Side-chain swaps in a minibinder against a Flavobacteriaceae single-strand binding protein

The binder covers a surface made mostly of β-strands and edged by loops, where hydrophobic side chains lie among charged ones. The target is a Flavobacteriaceae protein of the single-strand binding family, or possibly one domain of it, and the binder is a three-helix chain of 63 residues. All structures here are models, and every stated effect on binding comes from a computed interface score rather than an experiment.

Target sequence: MESIFISGNIGSDADVKQKSQDQFLIRFSLAATKKWIDPETGEQDSRTNWYTVFKRTKKHPQKLIDLLKKGHKVLVVGEPSYNVNTYGSGVKVEVLVNAKNIELQTFDKSDNSVSNNQNSGTDDDDLPF

Starting binder sequence: SNEMLADLYEFMPREEFEEKLRSFVENNAGGDPEAVRRYVQEQIDLYNRVKAEEAAERAALAQ

Predicted starting complex, target first:
């Protein structure tokens, strides 16, 4: 068994399909961006790695789907699978992840204080860790 | 693995799948034609199986 840890932002709202009475399959995209300053030019540079994440649940995952929205930050821990195409003139890699755990990093910390949180409606308080 | 590729295809409309295959063929035009054709046929077979299974699952849930 192999595990990968990916901290990134959700690229599109999660989709869900029901496979059976007690099995649901969720899919979303995840962008992990690294940024640095090019020491030769002084300009900011970046690289984004894209992952397709799958999660299975036994119950309808409405609460989780509501939290897996475009732009939200999450930590995904799961098993990677690499689909590598080496024919022709190049190499293309699709990175798929079977998530075991998804930790929401975007807080709805409004607590309704004066500086109301503009970035979230996510209710992280319902997840006892 | 084929299980995770099947999951990917479950969320992929036919038009997107066909474009993905077309792009694969174009990107591998300089490669072994027989290997390309074999891979393409394998992906078509997998995609069709995934969609047939999805239809059966949906029918079972509809009762």
């Amino acid at each position: 068994m192999e595990s990968i840890f990916i901290s990134g932002n959700i690229g599109s709202d999660a989709d869900v399909k029901q496979k059976s009475q007690d099995q649901f399959l969720i899919r979303f995209s995840l962008a992990a961006t690294k940024k640095w300053i090019d020491p030769e030019t002084g300009e900011q540079d970046s690289r984004t790695n894209w992952y397709t994440v799958f999660k299975r649940t036994k119950k309808h995952p409405q609460k989780l789907i509501d939290l897996l929205k475009k732009g939200h930050k999450v930590l995904v821990v799961g098993e990677p699978s690499y689909n590598v195409n080496t024919y022709g003139s190049g190499v293309k890699v699709e990175v798929l992840v079977n998530a075991k755990n998804i930790e929401l990093q975007t807080f709805d910390k409004s607590d309704n204080s004066v500086s109301n949180n503009q970035n979230s409606g996510t209710d992280d308080d319902d997840l006892p860790f | 693995s084929n299980e995770m590729l099947a999951d990917l295809y479950e969320f992929m409309p036919r038009e997107e799948f066909e474009e993905k295959l077309r792009s694969f063929v174009e990107n591998n035009a300089g490669g072994d034609p027989e290997a390309v054709r074999r891979y393409v046929q394998e992906q078509i077979d997998l995609y069709n199986r995934v969609k047939a299974e999805e239809a059966a699952e949906r029918a079972a849930l509809a009762q």

In the starting model, the binder's first helix lays M4, D7, L8 and F11 against target F54 and its surroundings. Salt bridges join binder D7 to target R56, binder K20 to target E94, and binder E10, E54 and E57 to target K17 or K19. Each mutant is built on the template, meaning the best design so far, and compared with it. Swaps always refer to the binder.

The first mutant, M4→Y + F24→L + E57→K, is predicted to impair binding severely. In the template, M4 lies against target F54, S81 and L96 to N98, F24 has no stable partner, and E57 pairs with target K19. The mutant cannot be placed reliably on the target. A bulky ring at position 4 or a lysine facing a lysine could be responsible, but the swaps cannot be separated.

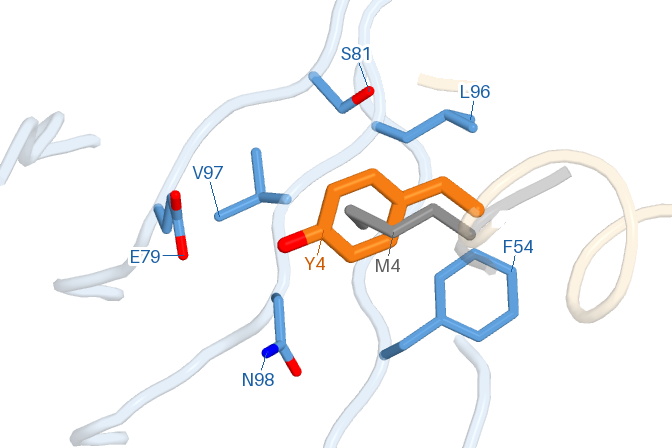
M4→Y near target F54, S81 and L96 to N98, with the old side chain gray, the new one orange and target residues blue. In every panel, a dashed line is a polar contact in that particular model; the text goes by what most predictions agree on, which may be fewer bonds.

K20→R, in the second helix, is predicted to improve binding. Lysine and arginine both form a salt bridge with target E94, so the contacts show no obvious cause. Arginine's broad guanidinium group may engage the carboxylate more favorably. This mutant becomes the template.

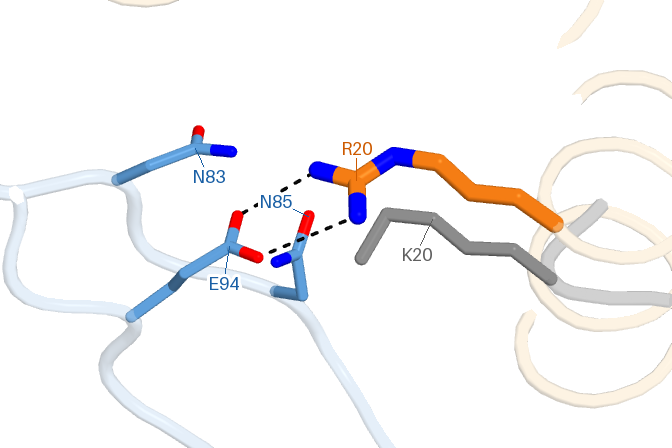
K20→R with target N83, N85 and E94.

M4→L + Y39→F + L61→I is about level with the template by the score and is not kept. Leucine at position 4 retains only target L96 and N98, and F39 loses the tyrosine's faint contact with target N83 and N85. In the third helix, I61 still rests on target Q18 and S20, and its backbone hydrogen-bonds to target Q21. Together, these conservative swaps appear to be tolerated.

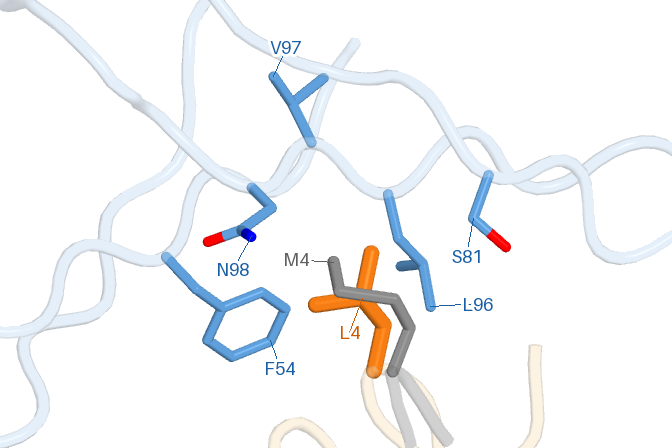
M4→L with target F54, S81 and L96 to N98.

With N28→Q, predicted binding is essentially unchanged. The longer amide trades a glancing contact with target T86 for one with target Y87, and the template keeps its asparagine.

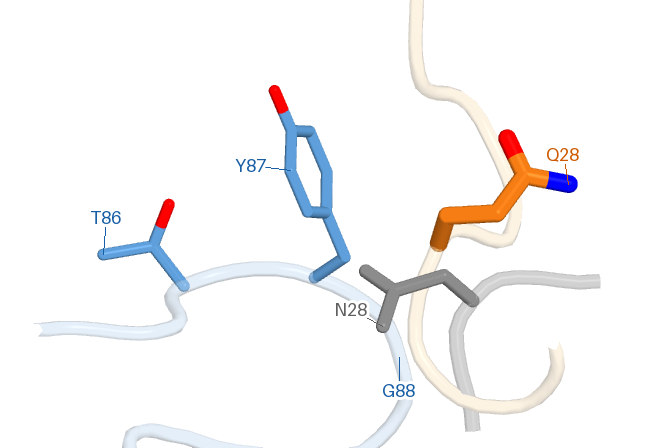
N28→Q with target T86, Y87 and G88.

F24→Y also scores about the same as the template. The phenylalanine only grazes target N85, and the tyrosine finds no lasting partner, so the added hydroxyl has no evident role in this model. The swap is set aside.

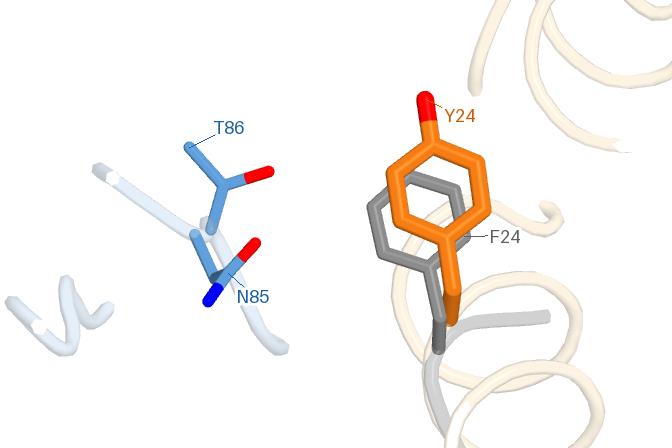
F24→Y with target N85 and T86.

S23→T makes no appreciable difference to the score. Neither residue holds a steady contact with the target, which probably explains why an extra methyl group matters little. Serine stays.

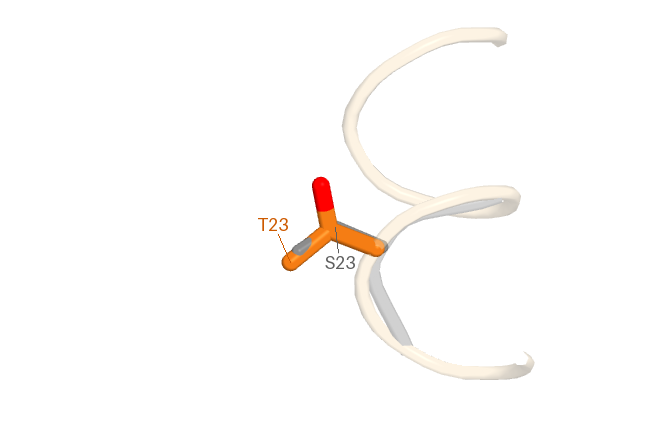
S23→T, with no target residue near enough to be drawn.

D7→G + N27→K + E57→K is far inferior by the score, and it yields no dependable model of the complex. Glycine removes a side chain that lies on target L25 and F54 and pairs with target R56. The other swaps put lysines where the binder meets target Y87 and K19. Losing two acidic partners for basic target residues is a plausible cause, though no single swap can be blamed.

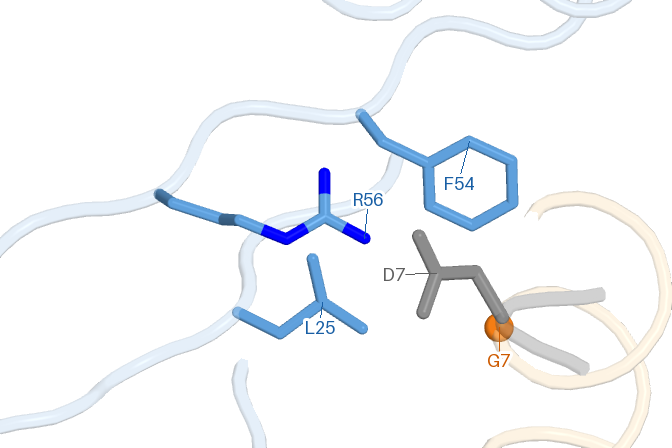
D7→G with target L25, F54 and R56.

M4→A on its own leaves predicted binding about where it was and is not adopted. Of methionine's partners, alanine keeps only target L96. Elsewhere, binder L5 gains contact with target N83, while binder E10 stops packing against target K17. Methionine's broad footprint thus seems dispensable.

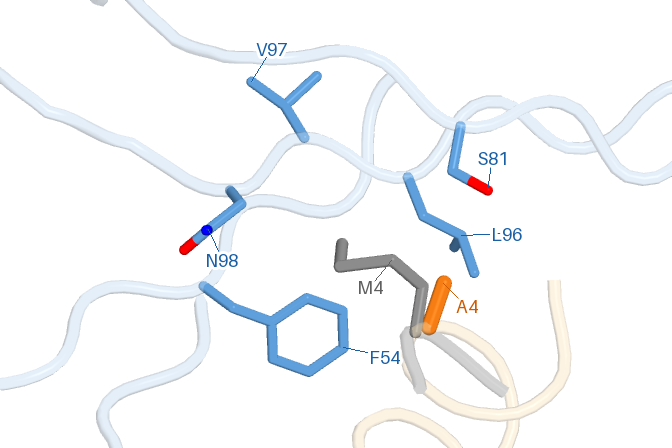
M4→A with target F54, S81 and L96 to N98.

N27→G is superior by the score and becomes the template. The asparagine rests against target Y87, whereas glycine only brushes the stretch from T86 to G88. The new contacts arise nearby: binder R20 hydrogen-bonds to and packs against target Y87, and binder S23 also meets that ring. Removing the side chain probably lets this target loop settle against the second helix.

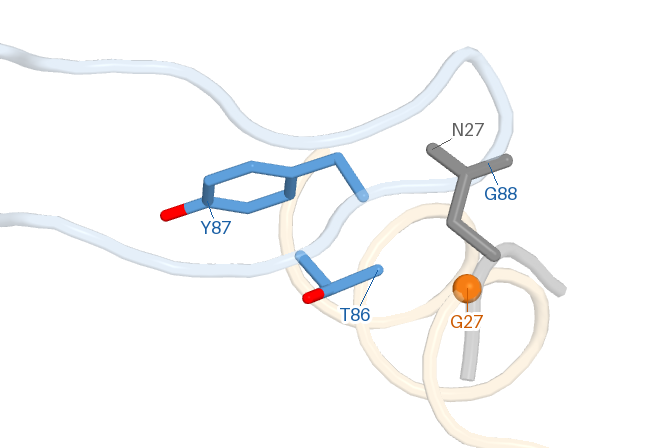
N27→G with target T86, Y87 and G88.

For D7→E + G27→R + L61→T, the prediction is a large impairment of binding, with no reliable placement of the binder. The swaps lengthen the acid that pairs with target R56, put a long side chain beside the target's Y87 loop, and shrink the leucine lying on target Q18, S20 and Q21. Crowding of the loop would fit the preceding result, but it is not tested alone.

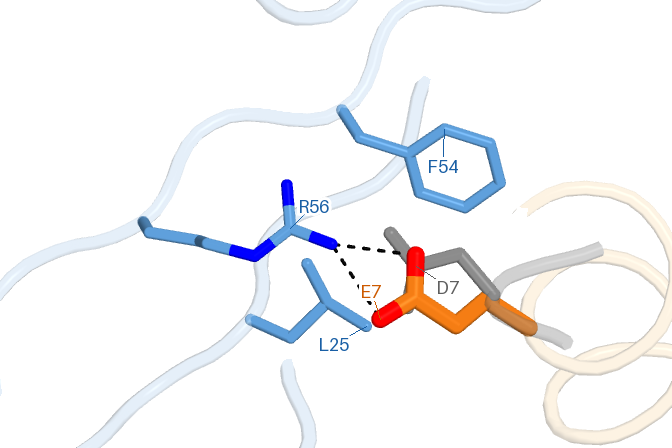
D7→E with target L25, F54 and R56.

L8→S + F24→A + E26→Y falls far below the template by the score. Serine hardly reaches target F54, on which L8 rests. F24, which in this template packs against target N85 and Y87, gives way to an alanine that only skims target T86, and Y26 loses the glutamate's slight contact with target G88. Binder M4 also leaves target F54, and binder R20 leaves target Y87. Hydrophobic packing is thinned in two places, which likely accounts for the loss.

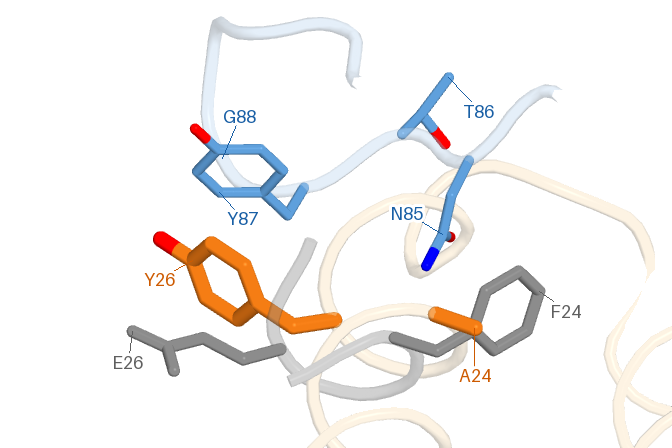
F24→A and E26→Y with target N85 to G88.

M4→Y + D7→M + F11→S is predicted to impair binding greatly, and no credible bound arrangement emerges. All three swaps lie on the contact face of the first helix. They add bulk near target L96, remove the charge that pairs with target R56, and delete a ring that touches target D15 to K17, L25, R27 and F54. Any of these could contribute.

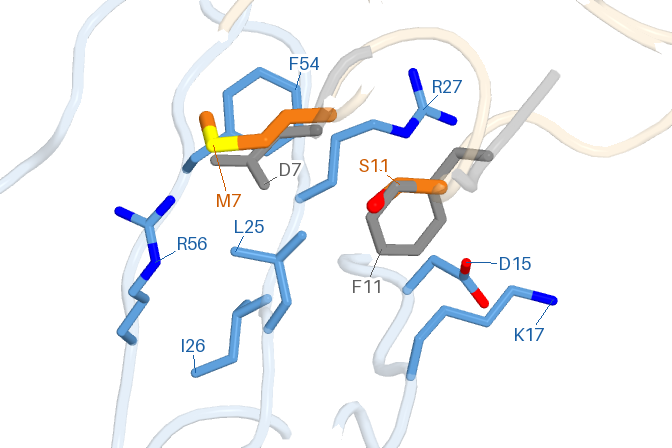
F11→S and D7→M with target D15, K17, L25 to R27, F54 and R56.

E10→A + E26→D + E53→R is neither superior nor inferior by the score, so the template stands. A10 gives up the salt bridge to target K19 but still touches target K17 and keeps its backbone hydrogen bond there, a bond that needs no particular side chain. D26 and R53 make no steady contact. Binder R20 loses its contacts with target Y87, and binder S23 loses a hydrogen bond to target G88. None of the lost contacts seems essential in this combination.

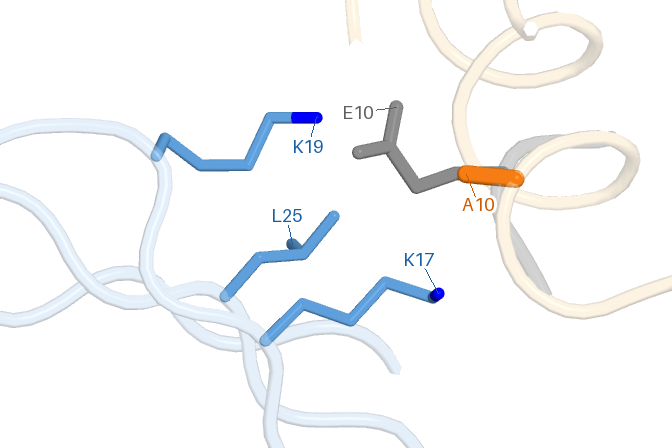
E10→A with target K17, K19 and L25.

L8→D + F24→L + E57→N is predicted to impair binding heavily. D8 still touches target F54, but it brings a negative charge into a hydrophobic area and close to target E94. L24 only grazes target N85 and T86, and N57 replaces the salt bridge to target K19 with a hydrogen bond to its backbone. Contacts from binder M4 to target F54 and from binder R20 to target Y87 disappear. Repulsion at position 8 is one likely contributor among several.

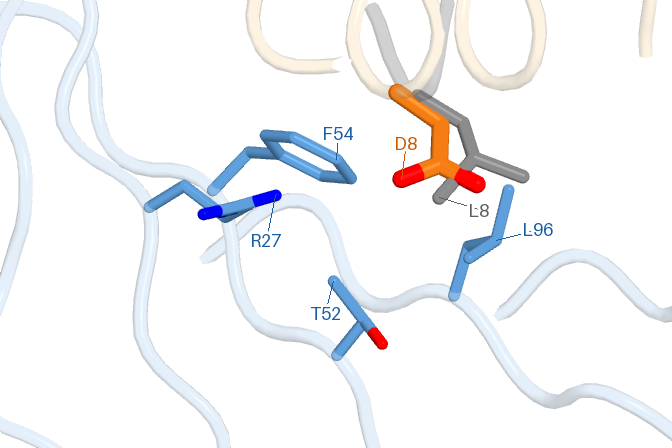
L8→D with target R27, T52, F54 and L96.

F11→M + R14→P + R20→Q is much inferior by the score, and the binder shifts on the target. M11 keeps most of the phenylalanine's neighbors but exchanges target F54 for I26. Q20 leaves target E94 and Y87 and lies against target W50. Position 14 has no stable target contact either way, although proline could alter the second helix. Binder M4 moves off target S81, L96 and V97, while binder L5 reaches target L96 and binder D7 pairs with target K17. The new contacts evidently do not compensate.

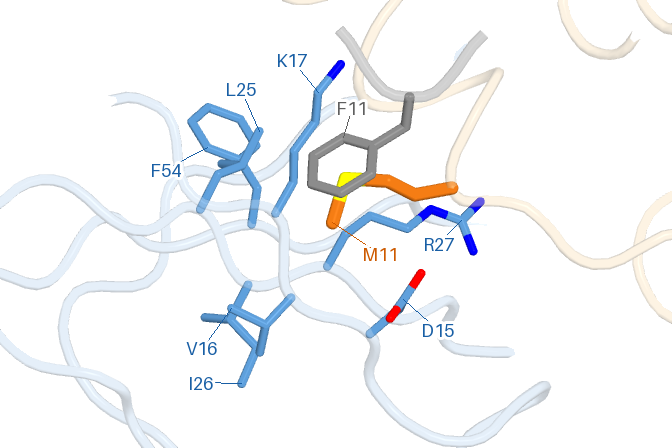
F11→M with target D15 to K17, L25 to R27 and F54.

The single swap R20→S is predicted to impair binding sharply. Serine is short and uncharged, and it keeps neither the salt bridge to target E94 nor the contacts with target Y87. Binder S23 also loses its hydrogen bonds to target G88, and binder F24 comes away from target Y87. The arginine therefore appears to help hold the second helix against the loop.

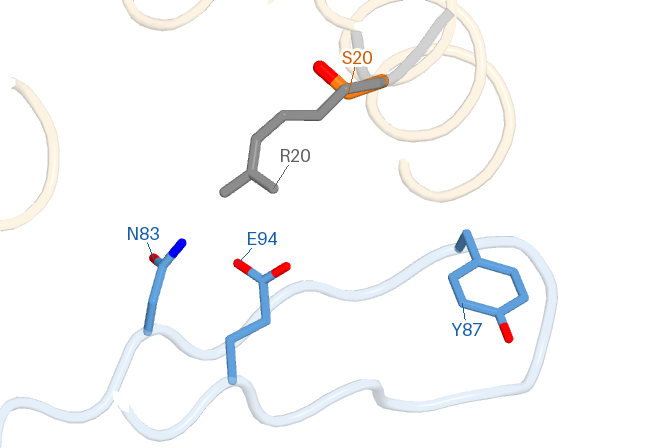
R20→S with target N83, Y87 and E94.

F11→S by itself is far inferior by the score, and the binder no longer has a well-defined position. In the template, the ring lies among target D15 to K17, L25, R27 and F54, against hydrophobic groups and the aliphatic parts of charged side chains. A small polar residue presumably cannot fill that space. This swap could suffice to explain the earlier triple mutant that contains it.

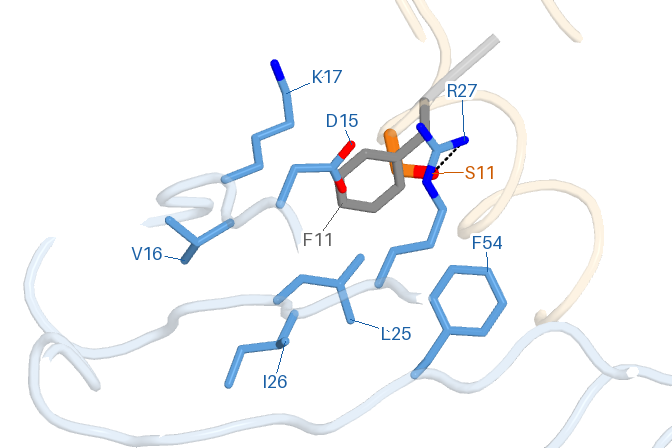
F11→S with target D15 to K17, L25 to R27 and F54.

M4→A + F24→Y + E53→R is predicted to improve binding and becomes the template. A4 touches only target L96, which binder L8 now reaches as well. Y24 packs against target N85 and Y87 just as phenylalanine does. R53 sits near the like charge of target K19, and binder R20 stops packing on target Y87 while keeping its hydrogen bond. Each swap has appeared in a neutral mutant of an earlier template, so none can be given the credit. Closer packing of L8 may help, but the contacts do not fully explain the gain.

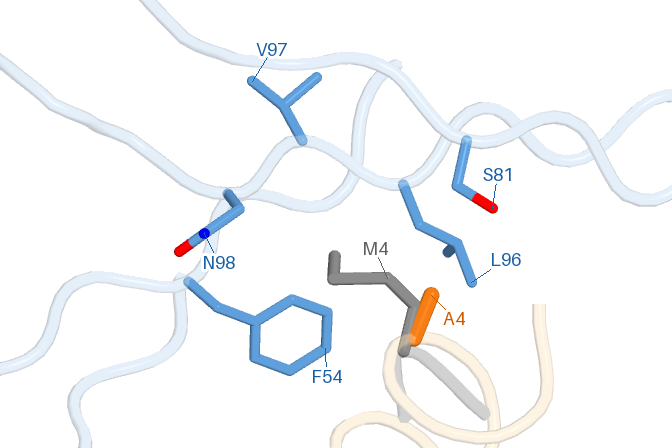
M4→A with target F54, S81 and L96 to N98.

L8→R is predicted to impair binding substantially and is discarded. The arginine gains a salt bridge to target E94 and still touches target L96, but it leaves target F54. Binder S23 loses its hydrogen bonds to target G88, and binder Y24 loses contact with target N85. As mutants carrying serine or aspartate here also fare poorly, the position seems to need hydrophobic packing, for which a new ion pair is no substitute.

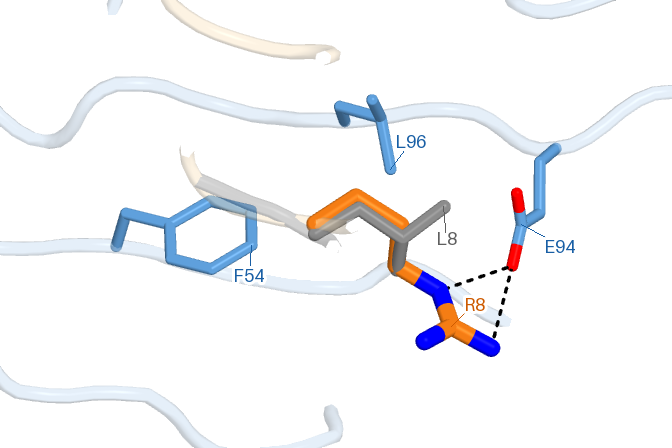
L8→R with target F54, E94 and L96.

The best design overall carries M4→A + K20→R + F24→Y + N27→G + E53→R. It is far superior to the starting binder by the score, and its interface is modelled with confidence.

Final binder sequence: SNEALADLYEFMPREEFEERLRSYVEGNAGGDPEAVRRYVQEQIDLYNRVKAREAAERAALAQ

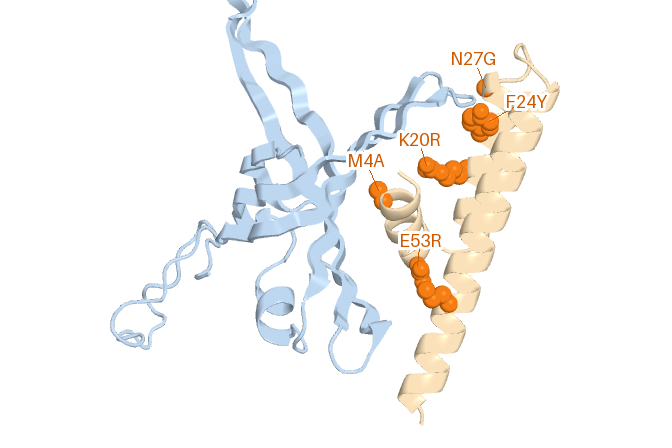
The final complex, with the target pale blue, the binder pale orange and side chains that differ from the start shown as orange spheres.

On this target, the predictions favor a hydrophobic anchor on the binder's first helix: phenylalanine at position 11, lying between target K17, L25, R27 and F54, and leucine at position 8, covering target F54 and L96. Position 4 can be as small as alanine. On the second helix, they favor arginine at position 20 for target E94 and Y87, and glycine at position 27, apparently to leave room for the loop. An aromatic ring at position 24, against target N85 and Y87, also seems suitable. Binder D7 and E57, which pair with target R56 and K19, are best retained, although the evidence for them and for the ring at position 24 comes from combined swaps.

The predictions argue most clearly against a small polar residue at position 11 or 20 and against arginine at position 8, even though it forms a salt bridge. Other polar residues at position 8, tyrosine at position 4, long basic side chains at position 27 and lysine at position 57 are also suspect, but they occur only alongside other swaps.